Interviewer: The target is an archaeal TFIIB-type domain-containing protein: MGLSLPQLSCPECKGTLKYDPKSKSYICLNCGLMFSREELDDIKQRAFKLEEDERAKRHKEYLKWWFSKK

The starting nanobody, numbered sequentially, is: EVQLVESGGGLVQAGGSLRLSCAASGFTVSDYNMGWYRQAPGKQRVVVASIFSIGIIAYPDSVKGRFTISRDNAKNTVYLQMNSLKPEDTAVYYCAKSKGGYYGYIHWGQGTQVTVSS

In silico complex, binder last:
């Protein structure tokens, strides 16, 4: 838990998240949505996995194209 | 043709309740981040509830404990249950579809008016 992601930004609006110790929540300074750290990690981990799968798919398609040329 | 059709708005006394519905077509609601936004006259459109595709739900402090977002995948519909309504909740409420805040864009419905009288 608590995976280190490149940057914590709001998954709704990309705004800056600020930790509020009173509520133990990250609060988006732009849109006001509140998240726990665990929720942010889960949302970002899913998004990261989807991006990795797309990058792998594009690389595979590039190699297929390359080898079909020569 | 992505379509989002909001309904359930109306006039209600302060302290009352309303349930908004967002019937979606052209996509499956559970595959996307869905949300409810509102816009009061002269103000910017702001989020009041989000449900992420993985099922995580988030609210701003102004409505937390009073509003509940949910989805019914069998009906392809998203709901907003609004309780303990206040005059400051008066706005046009919009249903929204997004792939994610970073890499998708938002589709909007036509909106439904909610008016809370004192």
């Amino acid at each position: 838990m608590g995976l280190s992601l490149p940057q914590l930004s709001c998954p709704e609006c990309k705004g800056t998240l600020k930790y509020d110790p009173k509520s133990k929540s990250y609060i988006c300074l732009n849109c006001g949505l509140m998240f726990s750290r665990e929720e942010l990690d889960d949302i970002k981990q899913r998004a990261f996995k989807l991006e990795e799968d797309e990058r792998a798919k594009r690389h595979k398609e590039y190699l297929k194209w390359w080898f079909s040329k020569k | 043709e992505v379509q989002l059709v909001e309904s359930g708005g109306g006039l209600v006394q302060a302290g009352g309740s309303l349930r908004l519905s967002c019937a979606a077509s052209g996509f499956t609601v559970s595959d996307y981040n869905m949300g409810w936004y509102r816009q009061a006259p002269g103000k910017q459109r702001v989020v009041v509830a989000s449900i992420f595709s993985i099922g995580i739900i988030a609210y701003p402090d102004s409505v937390k404990g009073r509003f509940t977002i949910s989805r019914d995948n069998a009906k392809n519909t998203v709901y907003l249950q609004m309780n303990s309504l206040k005059p400051e909740d008066t706005a046009v409420y919009y249903c929204a579809k997004s792939k994610g805040g970073y890499y998708g864009y938002i589709h909007w419905g036509q909106g439904t008016q909610v008016t809370v009288s004192s």

Designer: All structures and binding effects here are inferred by computation rather than measured.

Interviewer: Choose one label for Y59R in the binder's CDR2: beneficial, detrimental or neutral.

Designer: Neutral, as predicted. Tyrosine and arginine both make a backbone-to-backbone hydrogen bond with target M34. That bond needs no particular side chain, which may explain the tolerance. The starting design stays as the parent, the best so far, on which the next mutant is built.

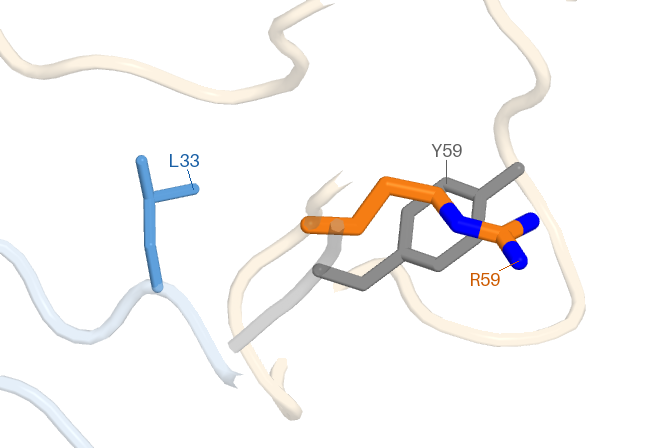
Y59R is shown with target L33, with the old side chain gray, the new one orange and the target blue. In every panel, a dashed line is a polar contact in that particular model; only those that persist from model to model count as bonds in the text.

Interviewer: True or false: the mutant with I56T in CDR2 and I106H in CDR3 binds less tightly than the parent.

Designer: True, it is predicted to bind far less tightly, and is dropped. Binder I56 rests against target E39 and I43, while I106 has no steady contact. The mutant cannot be placed reliably. Smaller, polar threonine may cover that helix poorly, but either change could be responsible.

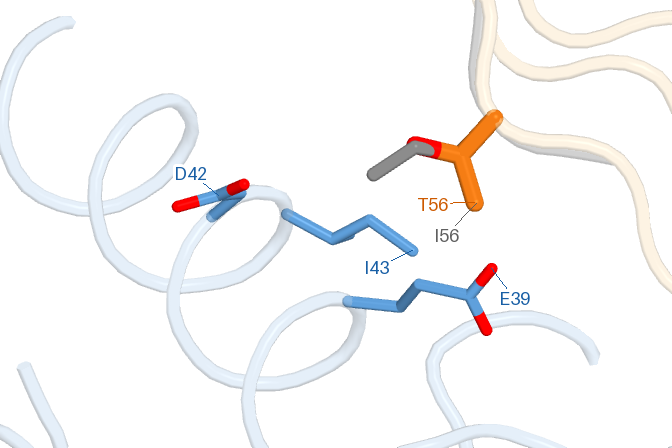
I56T is laid onto the parent's pose beside target E39, D42 and I43.

Interviewer: Predict the consequence of I57L in CDR2 with S98R in CDR3 for target engagement.

Designer: Probably much weaker engagement, so the parent stays. Binder I57 only grazes target E39, and binder S98 has no consistent partner. The mutant has no dependable pose, and those sparse contacts don't explain why.

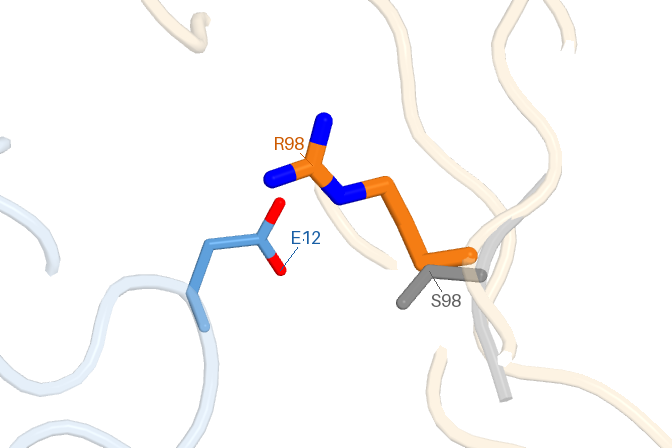
S98R is overlaid on the parent's pose near target E12.

Interviewer: Classify the effect of Y102K in CDR3 on affinity: enhancing, neutral or detrimental?

Designer: Strongly detrimental in the prediction, so it isn't kept. Binder Y102 lies against target K14 and K44, with a backbone hydrogen bond to K14 and another hydrogen bond to K44. A lysine there could be repelled by both, though the mutant's placement is too uncertain to show it.

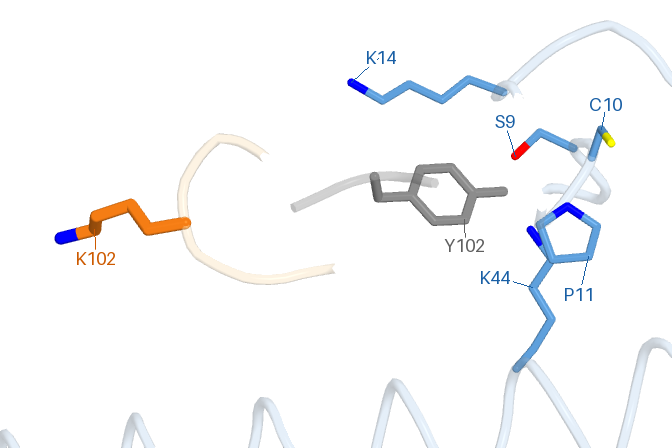
Y102K is superimposed on the parent's pose with target P11, K14 and K44.

Interviewer: Is Y102L beneficial, detrimental or neutral?

Designer: Detrimental by a large computed margin, with no clear binding pose, so tyrosine stays. Leucine is uncharged, so repulsion cannot explain both results. This parent may depend on the ring lying along the target's lysines, or on the hydroxyl's ability to hydrogen-bond.

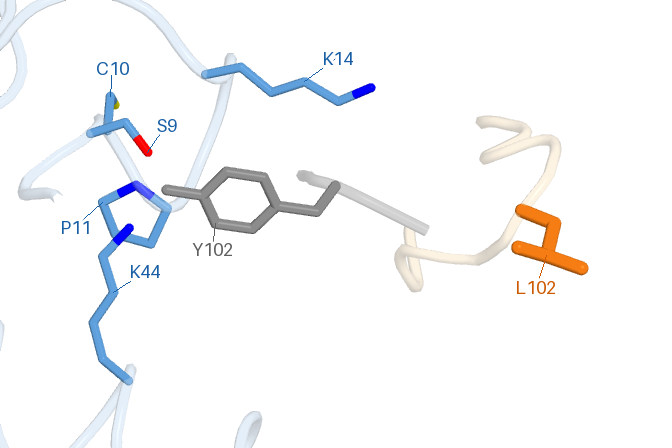
Y102L is laid onto the parent's pose near target P11, K14 and K44.

Interviewer: True or false: A58L in CDR2 with G100W in CDR3 weakens binding.

Designer: True, predicted binding is far weaker, and neither is kept. Binder A58 nestles against target L33 and F35, while binder G100 has no stable contact. Leucine may overfill a snug site, or tryptophan may restrict the loop. With paired changes and no trustworthy pose, the cause stays open.

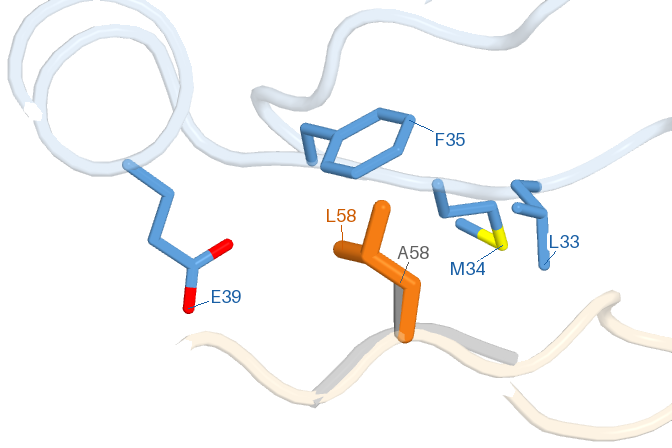
A58L is overlaid on the parent's pose beside target L33, M34 and F35.

Interviewer: What do you predict for engagement with F52Y in CDR2?

Designer: Probably much weaker engagement, leaving the parent in place. Binder F52 sits against a hydrophobic patch of target P11, F35 and I43, and the mutant finds no convincing pose. Tyrosine adds only a hydroxyl, which may be crowded there or buried without a hydrogen-bond partner.

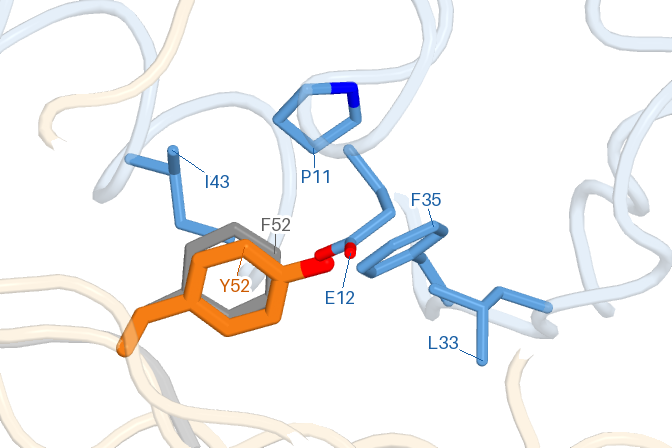
F52Y is superimposed on the parent's pose among target P11, F35 and I43.

Interviewer: Classify Y59L with Y102R: enhancing, neutral or detrimental?

Designer: Severely detrimental to modelled affinity, so both are dropped. Leucine could in principle keep the backbone bond to target M34, although the new contacts are unresolved. Arginine removes the ring beside target K14 and K44, making it the likelier cause given the single changes at binder position 102.

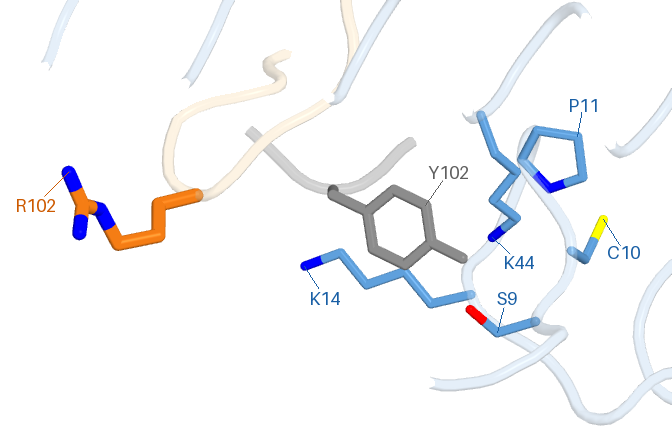
Y102R is laid onto the parent's pose with target P11, K14 and K44.

Interviewer: Which label fits F52Y with S98L: beneficial, detrimental or neutral?

Designer: Detrimental, with a large predicted loss and no reliable pose, so the parent stands. Binder S98 has no steady contact to lose. F52Y alone does similar damage, presumably at the target's hydrophobic patch, and leucine doesn't rescue it.

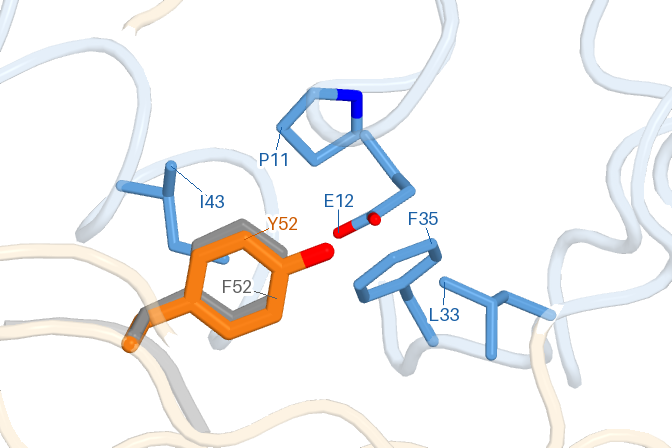
F52Y from this double mutant is overlaid on the parent's pose near target P11, F35 and I43.

Interviewer: True or false: the CDR3 mutant with G100A and G101H binds less tightly than the parent.

Designer: False; it is predicted to bind more tightly, and becomes the parent. Binder G101 only brushes target P11 and K14, whereas H101 leans on L50 in the target's helix. Binder position 100 has no steady contact either way. Replacing flexible glycines may reshape the loop, since binder Y102 now lies against target E51, but neither change can take sole credit.

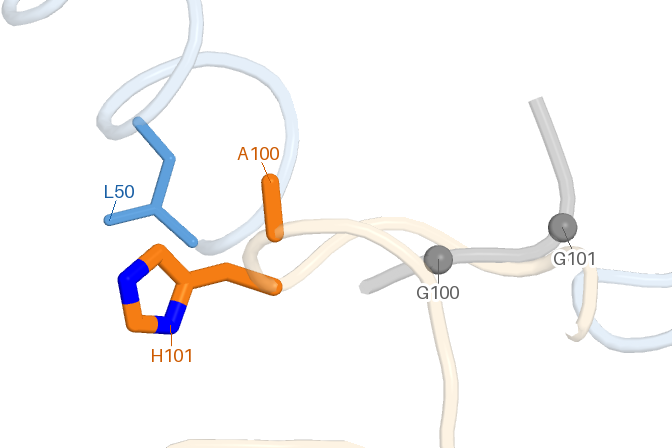
G101H and G100A are shown with target L50, with the old binder laid onto the new pose.

Interviewer: Predict the consequence of S98R with Y102H.

Designer: Probably stronger engagement, and both changes carry forward. Where serine had no steady partner, binder R98 lies along target E12, forms a salt bridge with it and hydrogen-bonds to the backbone of target P11. Binder position 102 trades its contact with target E51 for a faint one with E54. Arginine looks like the contributor, though it isn't isolated. It fared badly alongside I57L on the starting design, so context seems to matter.

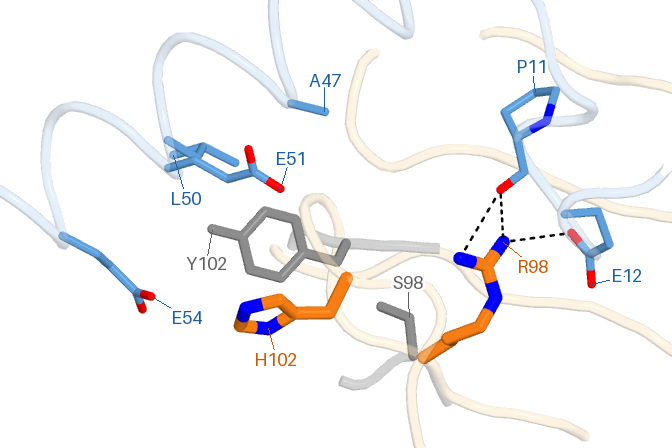
S98R and Y102H are shown with target P11, E12, E51 and E54.

Interviewer: How would you classify the effect of S53E in CDR2 on affinity?

Designer: Enhancing, by the prediction, and it joins the parent. Serine makes no lasting contact, while glutamate rests against target R46 and forms a salt bridge. This change comes alone, so the gain is its own, plausibly from pairing opposite charges beside the hydrophobic patch.

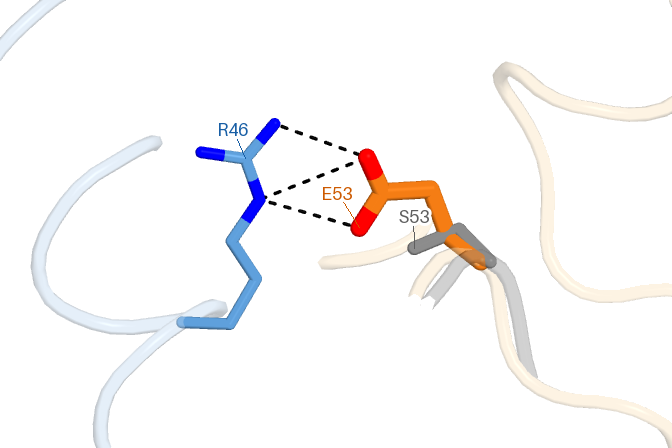
S53E is shown beside target R46.

Interviewer: Choose a label for I56D with Y59I: beneficial, detrimental or neutral.

Designer: Heavily detrimental as computed, so neither is kept. The mutant's position is uncertain, leaving the backbone bond from binder position 59 to target M34 unresolved. Aspartate would replace a hydrophobic contact with target E39 and I43 by a negative charge near the acidic E39 and D42. That seems unfavorable, but Y59I may also contribute.

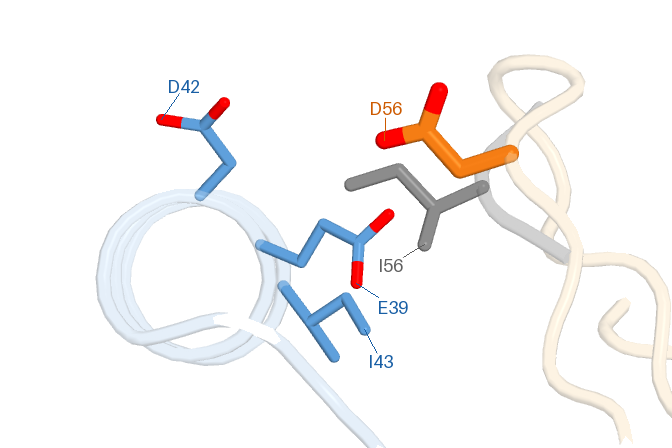
I56D is laid onto the parent's pose beside target E39, D42 and I43.

Interviewer: True or false: H101G with Y103D, both in CDR3, loosens binding.

Designer: False; predicted binding is roughly equal, and the parent stays. Binder H101 by now contacts target A47, L50, E51 and E54, hydrogen-bonding to E54, while glycine only skims A47 and L50. Binder Y103 covers target P11, E12 and K14, whereas aspartate keeps just K14 but adds a salt bridge to it. A loss and a gain may be cancelling.

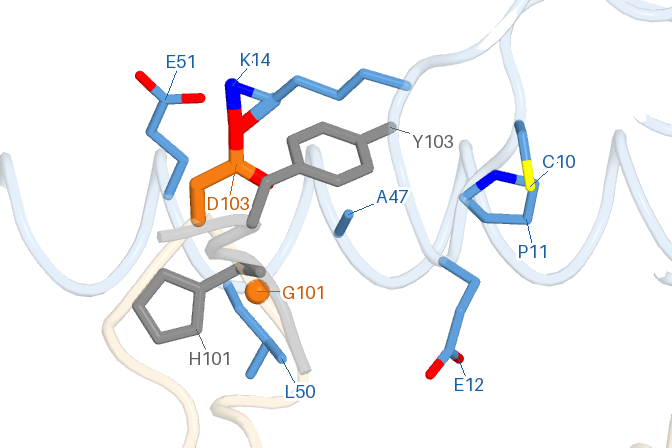
Y103D and H101G are shown with target P11, E12, K14, A47, L50 and E51.

Interviewer: What would Y103W do to engagement?

Designer: Probably no change, so the parent keeps tyrosine. Tryptophan still lies against target P11 and K14, gives up E12 and gains hydrogen bonding to the backbone of C10 and P11. The exchange appears to be about even.

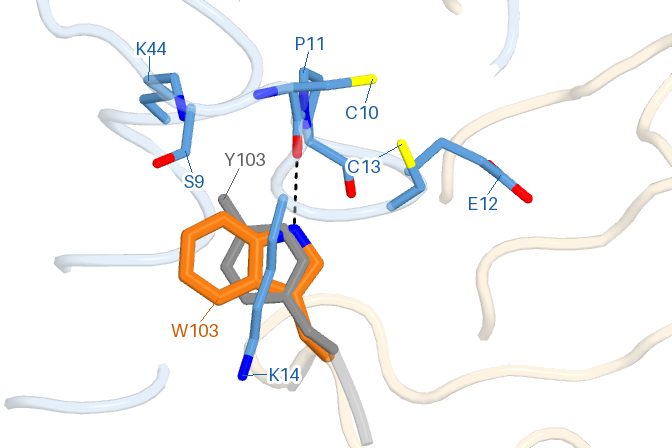
Y103W is shown with target C10, P11, E12 and K14.

Interviewer: Is F52W with H101N enhancing, neutral or detrimental?

Designer: Detrimental to predicted affinity, and the pair is dropped. Tryptophan keeps target P11, F35 and I43 and adds E12, but binder I54 loses its contact with target I43. Asparagine retains the hydrogen bond to target E54 and the contact with L50, while losing A47 and E51. The larger ring may disturb its neighbor, or the reduced helix coverage may be the cost.

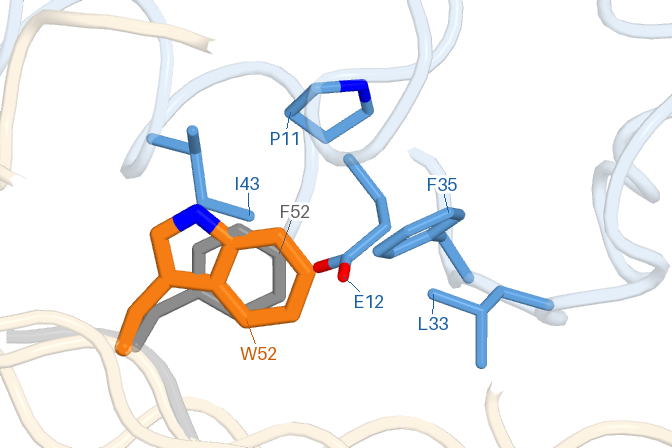
F52W is shown among target P11, E12, F35 and I43.

Interviewer: Pick a label for I56L with R98N: beneficial, detrimental or neutral.

Designer: Detrimental, with a large predicted loss, so the parent stays. Leucine preserves isoleucine's contacts with target E39 and I43. Asparagine hardly reaches target E12, losing the salt bridge and the bond to the P11 backbone. Elsewhere, binder H101 loses its hydrogen bond to target E54 and binder Y103 leaves target P11, though binder D61 gains contact with target M34. Losing arginine is the likelier cause, but leucine isn't cleared.

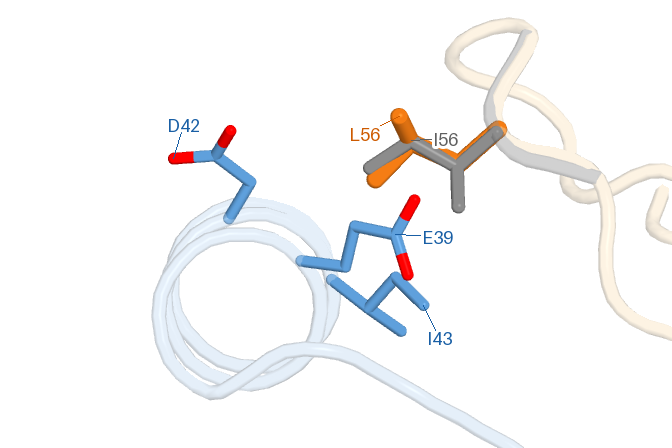
I56L is shown beside target E39, D42 and I43.

Interviewer: Which design is best overall?

Designer: The one carrying S53E, S98R, G100A, G101H and Y102H. It is predicted to be far better than the start, with a confidently modelled interface: EVQLVESGGGLVQAGGSLRLSCAASGFTVSDYNMGWYRQAPGKQRVVVASIFEIGIIAYPDSVKGRFTISRDNAKNTVYLQMNSLKPEDTAVYYCAKRKAHHYGYIHWGQGTQVTVSS

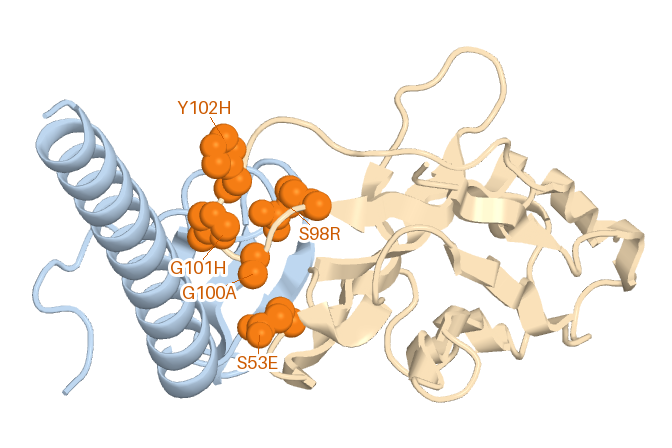
The whole final complex shows the target in pale blue and the binder in pale orange, with side chains that differ from the start as orange spheres.

Interviewer: What does this target want from a binder?

Designer: The predictions favor a closely fitted hydrophobic CDR2. That means binder F52 on target P11, F35 and I43, binder I54 and I56 along the target helix around I43, and a small binder A58 against target L33 and F35. Binder position 59 bonds to target M34 through its backbone and accepts tyrosine or arginine. From the framework, V47 meets target C31 and L33, and binder P60 meets target G32.

Around that core, they favor complementary polar groups. Target E12 takes hydrogen bonds from binder Y37 and S50 and a salt bridge from R98, while target R46 pairs with binder E53. In CDR3, H101 covers the target helix around L50, and binder position 103 meets the target's P11 and K14 with either tyrosine or tryptophan.

They disfavor tyrosine at binder position 52 and, in the starting loop, lysine or leucine at 102. Less certainly, because the changes come in pairs, they also argue against polar residues at 56, more bulk at 52 or 58, and shortening the arginine at 98.